# Antibody mutations against a DUF6457 domain-containing protein

The target is a DUF6457 domain-containing protein from Micromonosporaceae.

Target sequence, possibly one domain of the protein: MTTTLDDWTTAVCAELGLDAAQVPVPALLDLTRSVAHQVLRPGAPIAAYLLGIAVGRGAEPAEAANRLRDLVANWPVQLGSEGPGDTRA

Starting antibody Fv, numbered sequentially along each chain: VH: EVQLVQSGAEVKKPGSSVKVSCKASGGTLSSSYISWVRQAPGQGLEWMGGIIPFFDDANYAQKFQGRVTITADESTSTAYMELSSLRSEDTAVYYCARLNLLHVAGEFSSWGQGTLVTVSS VL: NFMLTQPHSVSESPGKTVTISCTRSSGSKISNSLYWYQQRPGSAPTTVIYRGDKRPSGVPDRFSGSIDSSSNSASLTISGLKTEDEADYYCQSFDTSLSEWVFGGGTKLTVL

Modelled complex:
Amino acid sequence: MTTTLDDWTTAVCAELGLDAAQVPVPALLDLTRSVAHQVLRPGAPIAAYLLGIAVGRGAEPAEAANRLRDLVANWPVQLGSEGPGDTRA
Amino acid sequence: EVQLVQSGAEVKKPGSSVKVSCKASGGTLSSSYISWVRQAPGQGLEWMGGIIPFFDDANYAQKFQGRVTITADESTSTAYMELSSLRSEDTAVYYCARLNLLHVAGEFSSWGQGTLVTVSS
Amino acid sequence: NFMLTQPHSVSESPGKTVTISCTRSSGSKISNSLYWYQQRPGSAPTTVIYRGDKRPSGVPDRFSGSIDSSSNSASLTISGLKTEDEADYYCQSFDTSLSEWVFGGGTKLTVL
Repeated sequence: MTTTLDDWTTAVCAELGLDAAQVPVPALLDLTRSVAHQVLRPGAPIAAYLLGIAVGRGAEPAEAANRLRDLVANWPVQLGSEGPGDTRA
Repeated sequence: EVQLVQSGAEVKKPGSSVKVSCKASGGTLSSSYISWVRQAPGQGLEWMGGIIPFFDDANYAQKFQGRVTITADESTSTAYMELSSLRSEDTAVYYCARLNLLHVAGEFSSWGQGTLVTVSS
Repeated sequence: NFMLTQPHSVSESPGKTVTISCTRSSGSKISNSLYWYQQRPGSAPTTVIYRGDKRPSGVPDRFSGSIDSSSNSASLTISGLKTEDEADYYCQSFDTSLSEWVFGGGTKLTVL
């Protein structure tokens, strides 16, 4: 038996009294993936939570997500390379 | 269907505070945004602020920042709006409204019946 | 904050169609965060359109909403006007950058 993301999302929405049809799953996955790669992995769930707050206050979901997407795109590049030519203290 | 019932009319002196309640019946407040809107006599609707009770997350119009406090008590399904340092121009009907932007079904905007607050010396 | 501009008043005869505009000030784009409320004298407002073009249950299908991105405006259209449609109508939208709701100034509809 394989659990799908749709099964999980539906169950969460039922538990919390939310409409699963209104959950923008593809957009959320794209945003959180971008945060995890460009900023840092723990930032992904935090970004999703804060997006939920903004939408709950009345923000249009696509507009709010686009603002976060732009923030990610402009975030300073993270340089974690351990290469020999990389001089660190 | 969620209905919002507000507390009764109040007459207040300048400089005092008023606290208006908004009780949900036939449902709960916890998965909604509860907005507070006022209307001075002969004037339009003016948004004051609101709260997401589940998160205890309130936000306010800049005009009212520092004078308004919005809270909610989930155990009684009641939201509150308190406005301090009252002036005569605060005389208005105060409405609560439920905005359910994330709920599965039902009415997306319910309005309370309004609470007249009169500020006079 | 952006502003939402509505005509002060509109009037039309029973059975006809009226359109009430709501124009968002320049510098920001109108979105589906657009709501319309009807308020009869002495009564609380009621929602007639949410999210740009959707009707709550119980609102007649002669009420319709639309968004026109090219003019940065929204419209509430009421066809088959009835005398009970005589009311004040407000548009509302959310300002995401400030986390604030913004109302239009309201439009008085008179049905002659």

Every structure and binding outcome here is a prediction drawn from a modeled interface, not a measurement.

## The CDR3 loops and CDR-L1

Design 1 makes heavy-chain L101I in CDR-H3, where the leucine rests against target G58. Predicted binding is essentially unchanged, and the starting antibody remains the current lead. The isoleucine lies against target G56 instead, so either aliphatic side chain seems able to cover this glycine-rich surface.

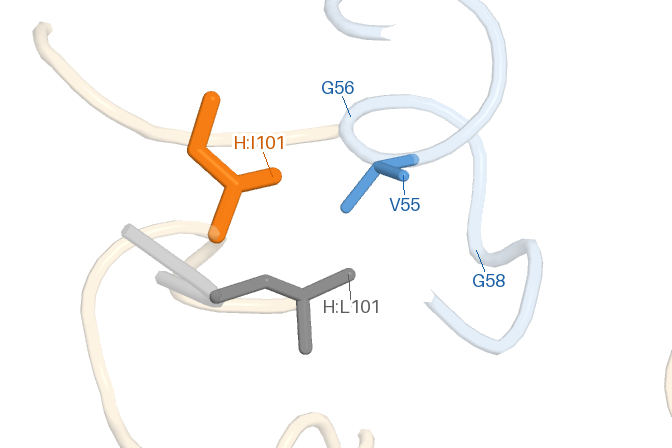
Heavy-chain L101I beside target V55, G56 and G58, with the old side chain gray, the new one orange and target residues blue. The close-ups each come from a single predicted structure, whose polar contacts are dashed; the text goes by what most predictions agree on, which may be fewer bonds.

Design 2 combines heavy-chain N59S with light-chain T96D. The asparagine touches target R57, while the threonine touches target A59 and R67 and hydrogen-bonds to E63. The predicted effect is negative, and neither mutation is kept. No reliable bound structure emerges to explain why, though aspartate might repel target E63 and serine might cover R57 less well.

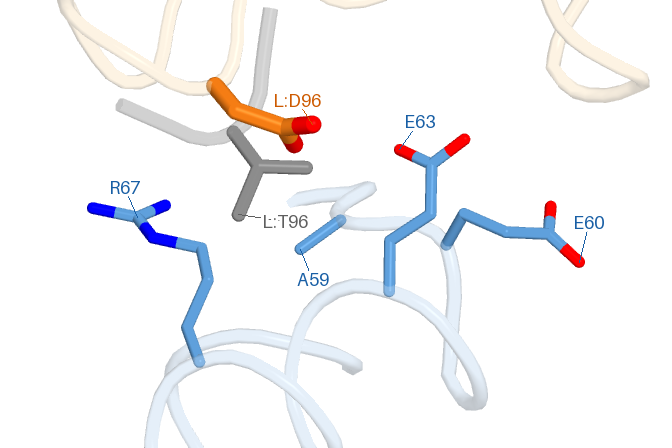
Light-chain T96D with target A59, E60, E63 and R67.

Design 3 introduces light-chain N32W in CDR-L1, where the asparagine has no consistent target contact. Predicted binding is stronger, and this becomes the current lead. The tryptophan makes a backbone hydrogen bond with target E63, which also gains a bond from light-chain S31 and loses the one from light-chain T96. Light-chain S33 bonds to the target G58 backbone, and heavy-chain V104 meets target Q22. The large ring may help seat the whole loop.

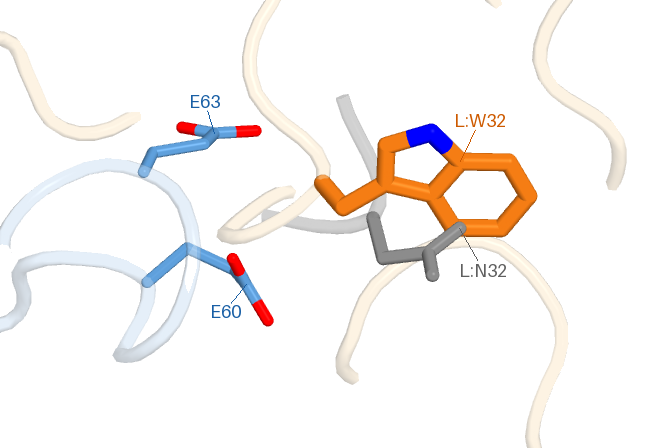
Light-chain N32W near target E60 and E63.

Design 4 makes heavy-chain L102K, replacing a CDR-H3 leucine that lies against target L18 and V55. By the model, it is more likely to bind, and it becomes the current lead. The lysine still touches target L18 and restores a backbone-to-backbone hydrogen bond with D19 that the starting antibody had. Heavy-chain H103 and A105 reach target Q22 and P61, respectively, and light-chain T96 regains target E63. A positive charge plausibly suits the surroundings of acidic target D19, although no salt bridge appears.

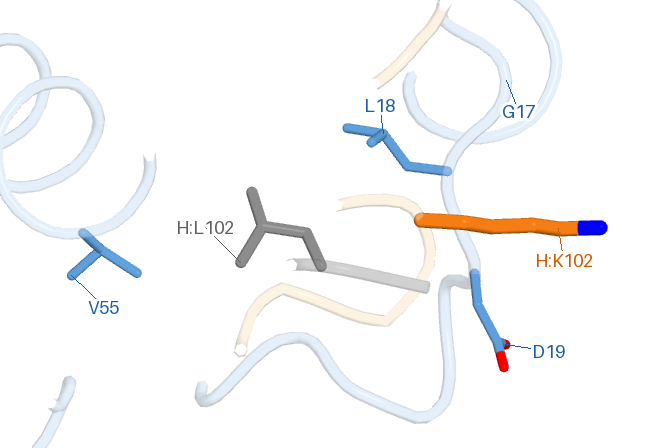
Heavy-chain L102K beside target G17, L18, D19 and V55.

## CDR-H2 and the neighboring heavy-chain loops

Design 5 pairs heavy-chain I52F and F55I in CDR-H2. The original isoleucine contacts target G56, and the phenylalanine contacts target Y49 and I53, all helical residues. Predicted binding is far weaker, so the current lead stands. Heavy-chain F52 finds no stable contact, while heavy-chain I55 keeps target I53 but misses Y49. An aromatic ring may fit poorly against target G56, but this design cannot separate the mutations.

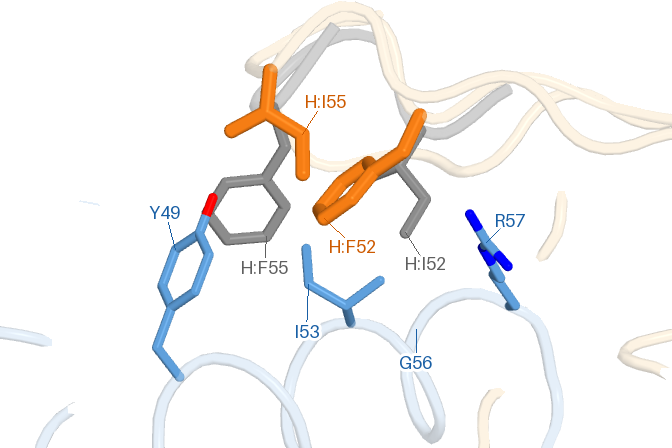
Heavy-chain I52F and F55I with target Y49, I53, G56 and R57.

Design 6 again replaces the phenylalanine facing target Y49 and I53, combining heavy-chain F55I with heavy-chain S31N. That CDR-H1 serine only grazes target L16, G17 and L18. The predicted effect is positive, and both mutations enter the current lead. The longer asparagine hydrogen-bonds to the target L16 backbone, the isoleucine touches target I53, and heavy-chain V104 gains target P61. The new bond may help, though neither mutation is tested alone. Since F55I is tolerated here, I52F looks the likelier problem in design 5.

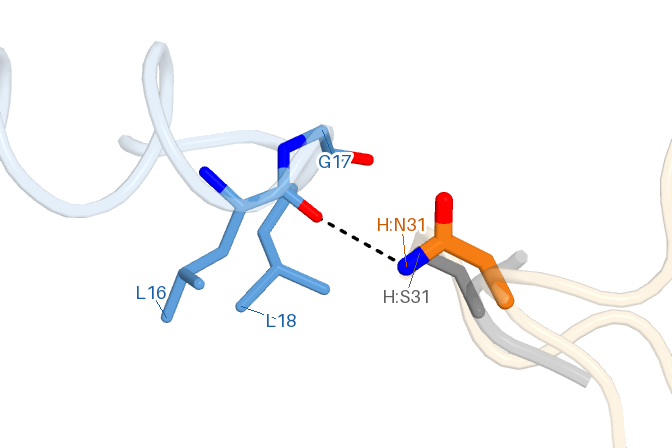
Heavy-chain S31N next to target L16, G17 and L18.

Design 7 makes heavy-chain I52A and K102L. The isoleucine sits on target G56, and the lysine's backbone bonds to that of target D19. The model rates this design much less likely to bind, and it is set aside. Without a dependable bound structure, contacts offer no explanation. K102L undoes an earlier gain and alanine may leave a gap, but their shares of the loss are unknown.

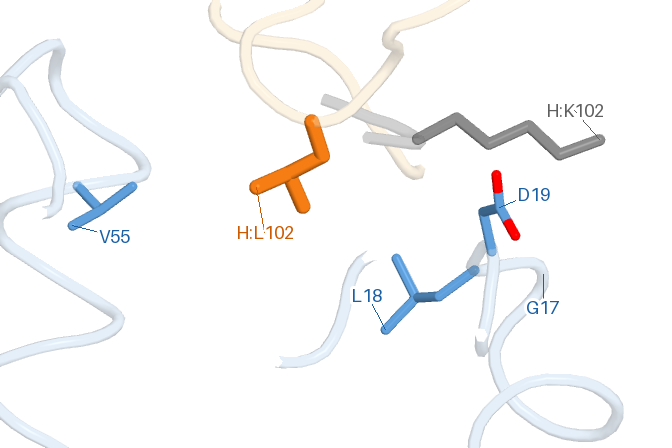
Heavy-chain K102L, overlaid on the earlier design's pose, with target G17, L18, D19 and V55.

## Around target R57

Design 8 tests heavy-chain D57V, at a CDR-H2 aspartate that forms a salt bridge with target R57. Predicted binding weakens, and the aspartate stays. Valine leans on target I53 instead. Light-chain R51 gains a salt bridge with target E60, while light-chain T96 loses its bond to target E63. The new contacts apparently cannot replace the charge pairing with target R57.

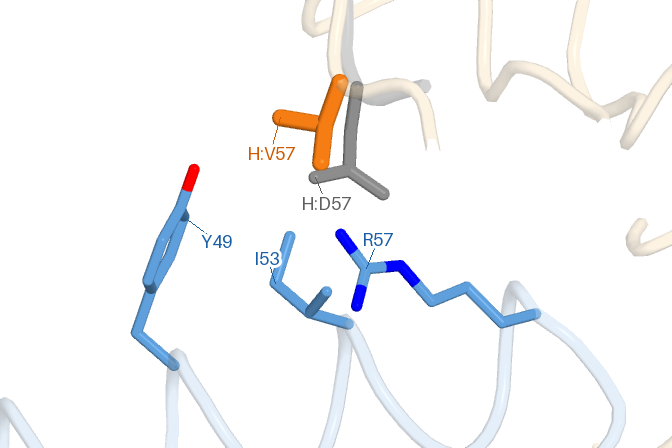
Heavy-chain D57V among target Y49, I53 and R57.

Design 9 combines heavy-chain D57N and N59Q, changing both the salt-bridge partner of target R57 and the asparagine resting against it. The pair has a negative predicted effect and is dropped. The new asparagine hydrogen-bonds to target R57 and the glutamine still touches it, but heavy-chain N31 loses its bond to target L16. Together with design 8, this suggests that the negative charge matters.

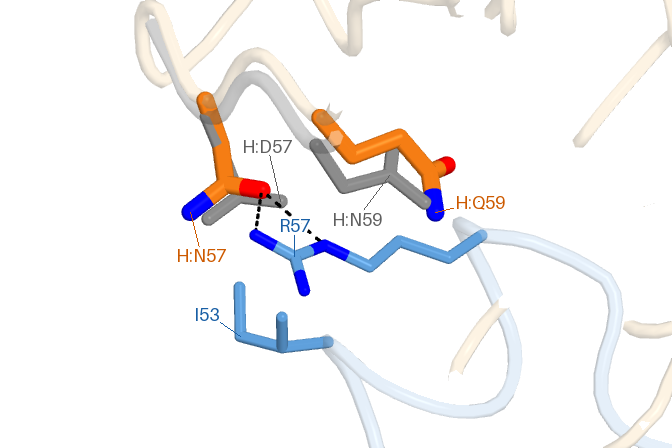
Heavy-chain D57N and N59Q with target I53 and R57.

Design 10 changes only the asparagine lying against target R57, through heavy-chain N59D. It is less likely to bind, by the model, and the current lead holds. The aspartate touches target R57 without forming a salt bridge, heavy-chain V104 gains target V23 and P24, and light-chain T96 loses its bond to target E63. With heavy-chain D57 already pairing with the arginine, another acid may pay the cost of shedding water for little return.

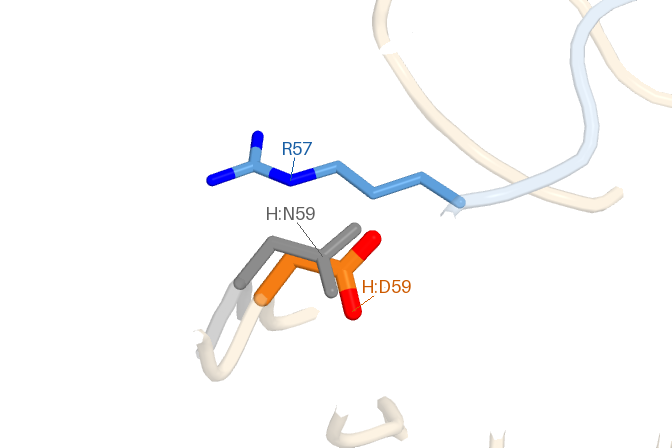
Heavy-chain N59D beside target R57.

Design 11 makes heavy-chain A58Q and V104G. The CDR-H2 alanine scarcely reaches target R57, and the CDR-H3 valine contacts target Q22 and P61. Predicted binding strengthens, and both mutations join the current lead. The glutamine forms a backbone hydrogen bond with target R57, the glycine has no lasting contact, and light-chain R51 forms a salt bridge with target E60. Either the added bond or a more flexible CDR-H3 could be responsible.

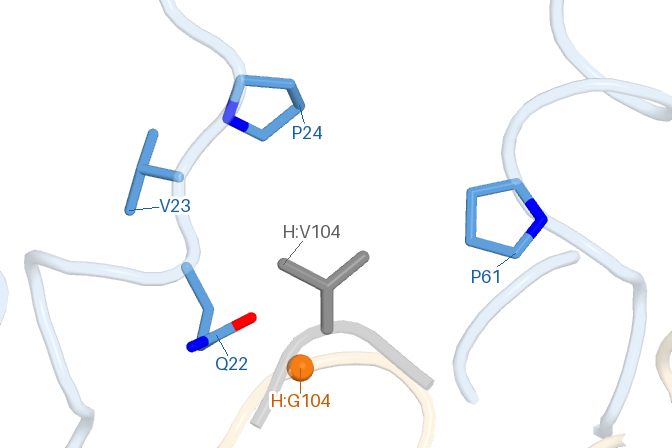
Heavy-chain V104G with target Q22, V23, P24 and P61.

## The light-chain loops and the target turn at G58

Design 12 makes light-chain T96S in CDR-L3, where the threonine touches target A59 and R67 and bonds to E63. The predicted effect is about neutral, so threonine is retained. Serine hydrogen-bonds to target R67 instead, including through the backbone. A small hydroxyl residue seems able to trade polar partners here at little cost.

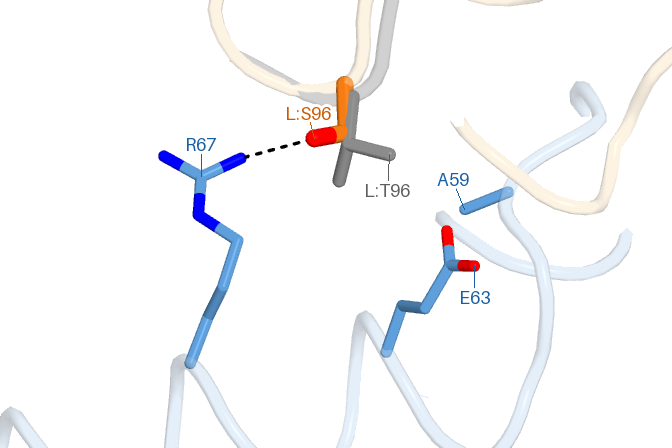
Light-chain T96S near target A59, E63 and R67.

Design 13 introduces light-chain S99R, at a CDR-L3 serine that hydrogen-bonds to target R57. Predicted binding is much weaker, and the mutation is discarded. The new arginine lies close to target R57, so charge repulsion probably takes the place of a favorable bond.

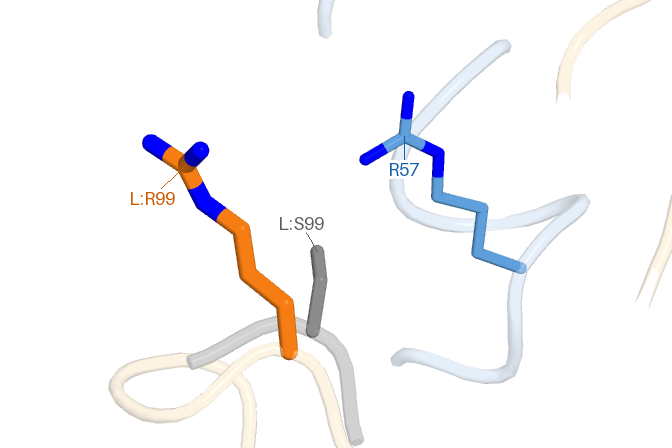
Light-chain S99R beside target R57.

Design 14 tests light-chain W101N. This CDR-L3 tryptophan bonds to the target R57 backbone and covers G58. The predicted effect is strongly negative, leaving the current lead in place. Asparagine only brushes target R57, and the loss spreads: heavy-chain K102 lets go of target L18 and D19, and heavy-chain H103 loses its bond to target D19. The broad indole ring likely both covers the glycine and helps position CDR-H3.

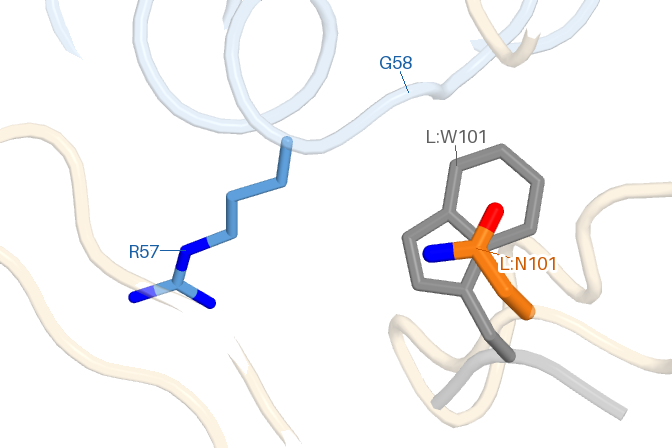
Light-chain W101N with target R57 and G58.

Design 15 combines heavy-chain L101Y with light-chain S33R. The leucine now rests on target G56, while the CDR-L1 serine bonds to the target G58 backbone and touches E60. By the model, binding is far less likely, and neither mutation is kept. The tyrosine bonds to the backbone of target V55 and G56, and the arginine to that of target G58 and A59. However, heavy-chain K102 loses target L18, and heavy-chain H103 loses target D19. One or both larger side chains may displace CDR-H3, outweighing the local gains.

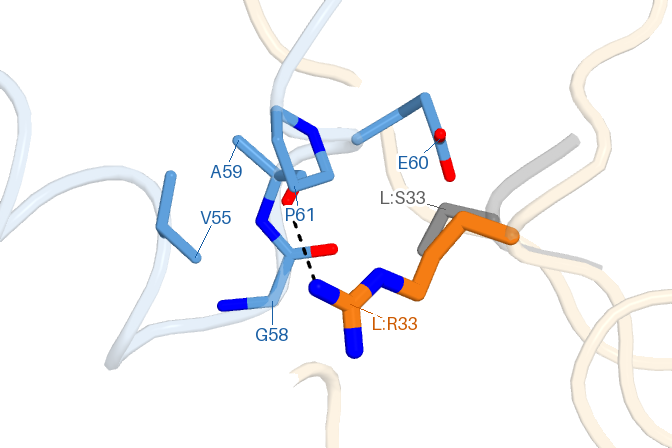
Light-chain S33R with target V55, G58, A59, E60 and P61.

## The interface as a whole

The best overall is design 11, carrying heavy-chain S31N, F55I, A58Q, L102K and V104G, plus light-chain N32W. Its predicted binding is far stronger than the starting antibody's, with moderate confidence in the modeled interface.

Final sequence: VH: EVQLVQSGAEVKKPGSSVKVSCKASGGTLSNSYISWVRQAPGQGLEWMGGIIPFIDDQNYAQKFQGRVTITADESTSTAYMELSSLRSEDTAVYYCARLNLKHGAGEFSSWGQGTLVTVSS VL: NFMLTQPHSVSESPGKTVTISCTRSSGSKISWSLYWYQQRPGSAPTTVIYRGDKRPSGVPDRFSGSIDSSSNSASLTISGLKTEDEADYYCQSFDTSLSEWVFGGGTKLTVL

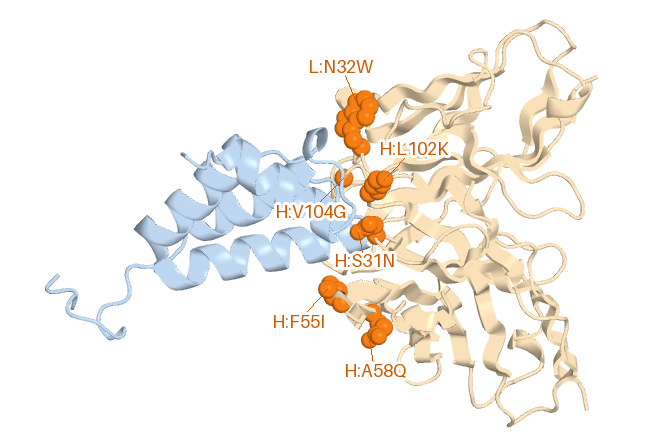
The final complex, with the target pale blue, the antibody pale orange and side chains that differ from the start as orange spheres.

The predictions favor an antibody that surrounds target R57 and its flanking glycines. That means an acid at heavy-chain 57, a neutral asparagine at heavy-chain 59, a small polar serine at light-chain 99 and tryptophan at light-chain 101. Medium aliphatic side chains at heavy-chain 52 and 101 appear to suit target G56.

Along target L16 to D19, the model prefers lysine to leucine at heavy-chain 102, and asparagine at heavy-chain 31 reaches the target backbone. Toward target E60, E63 and R67, it favors tryptophan at light-chain 32 and accepts threonine or serine at light-chain 96.

The predictions argue against removing the salt bridge to target R57, placing a positive charge or an extra acid beside it, or shrinking light-chain W101. Less certainly, because the evidence comes from paired mutations, they also disfavor resizing heavy-chain I52 or enlarging heavy-chain L101 and light-chain S33 together.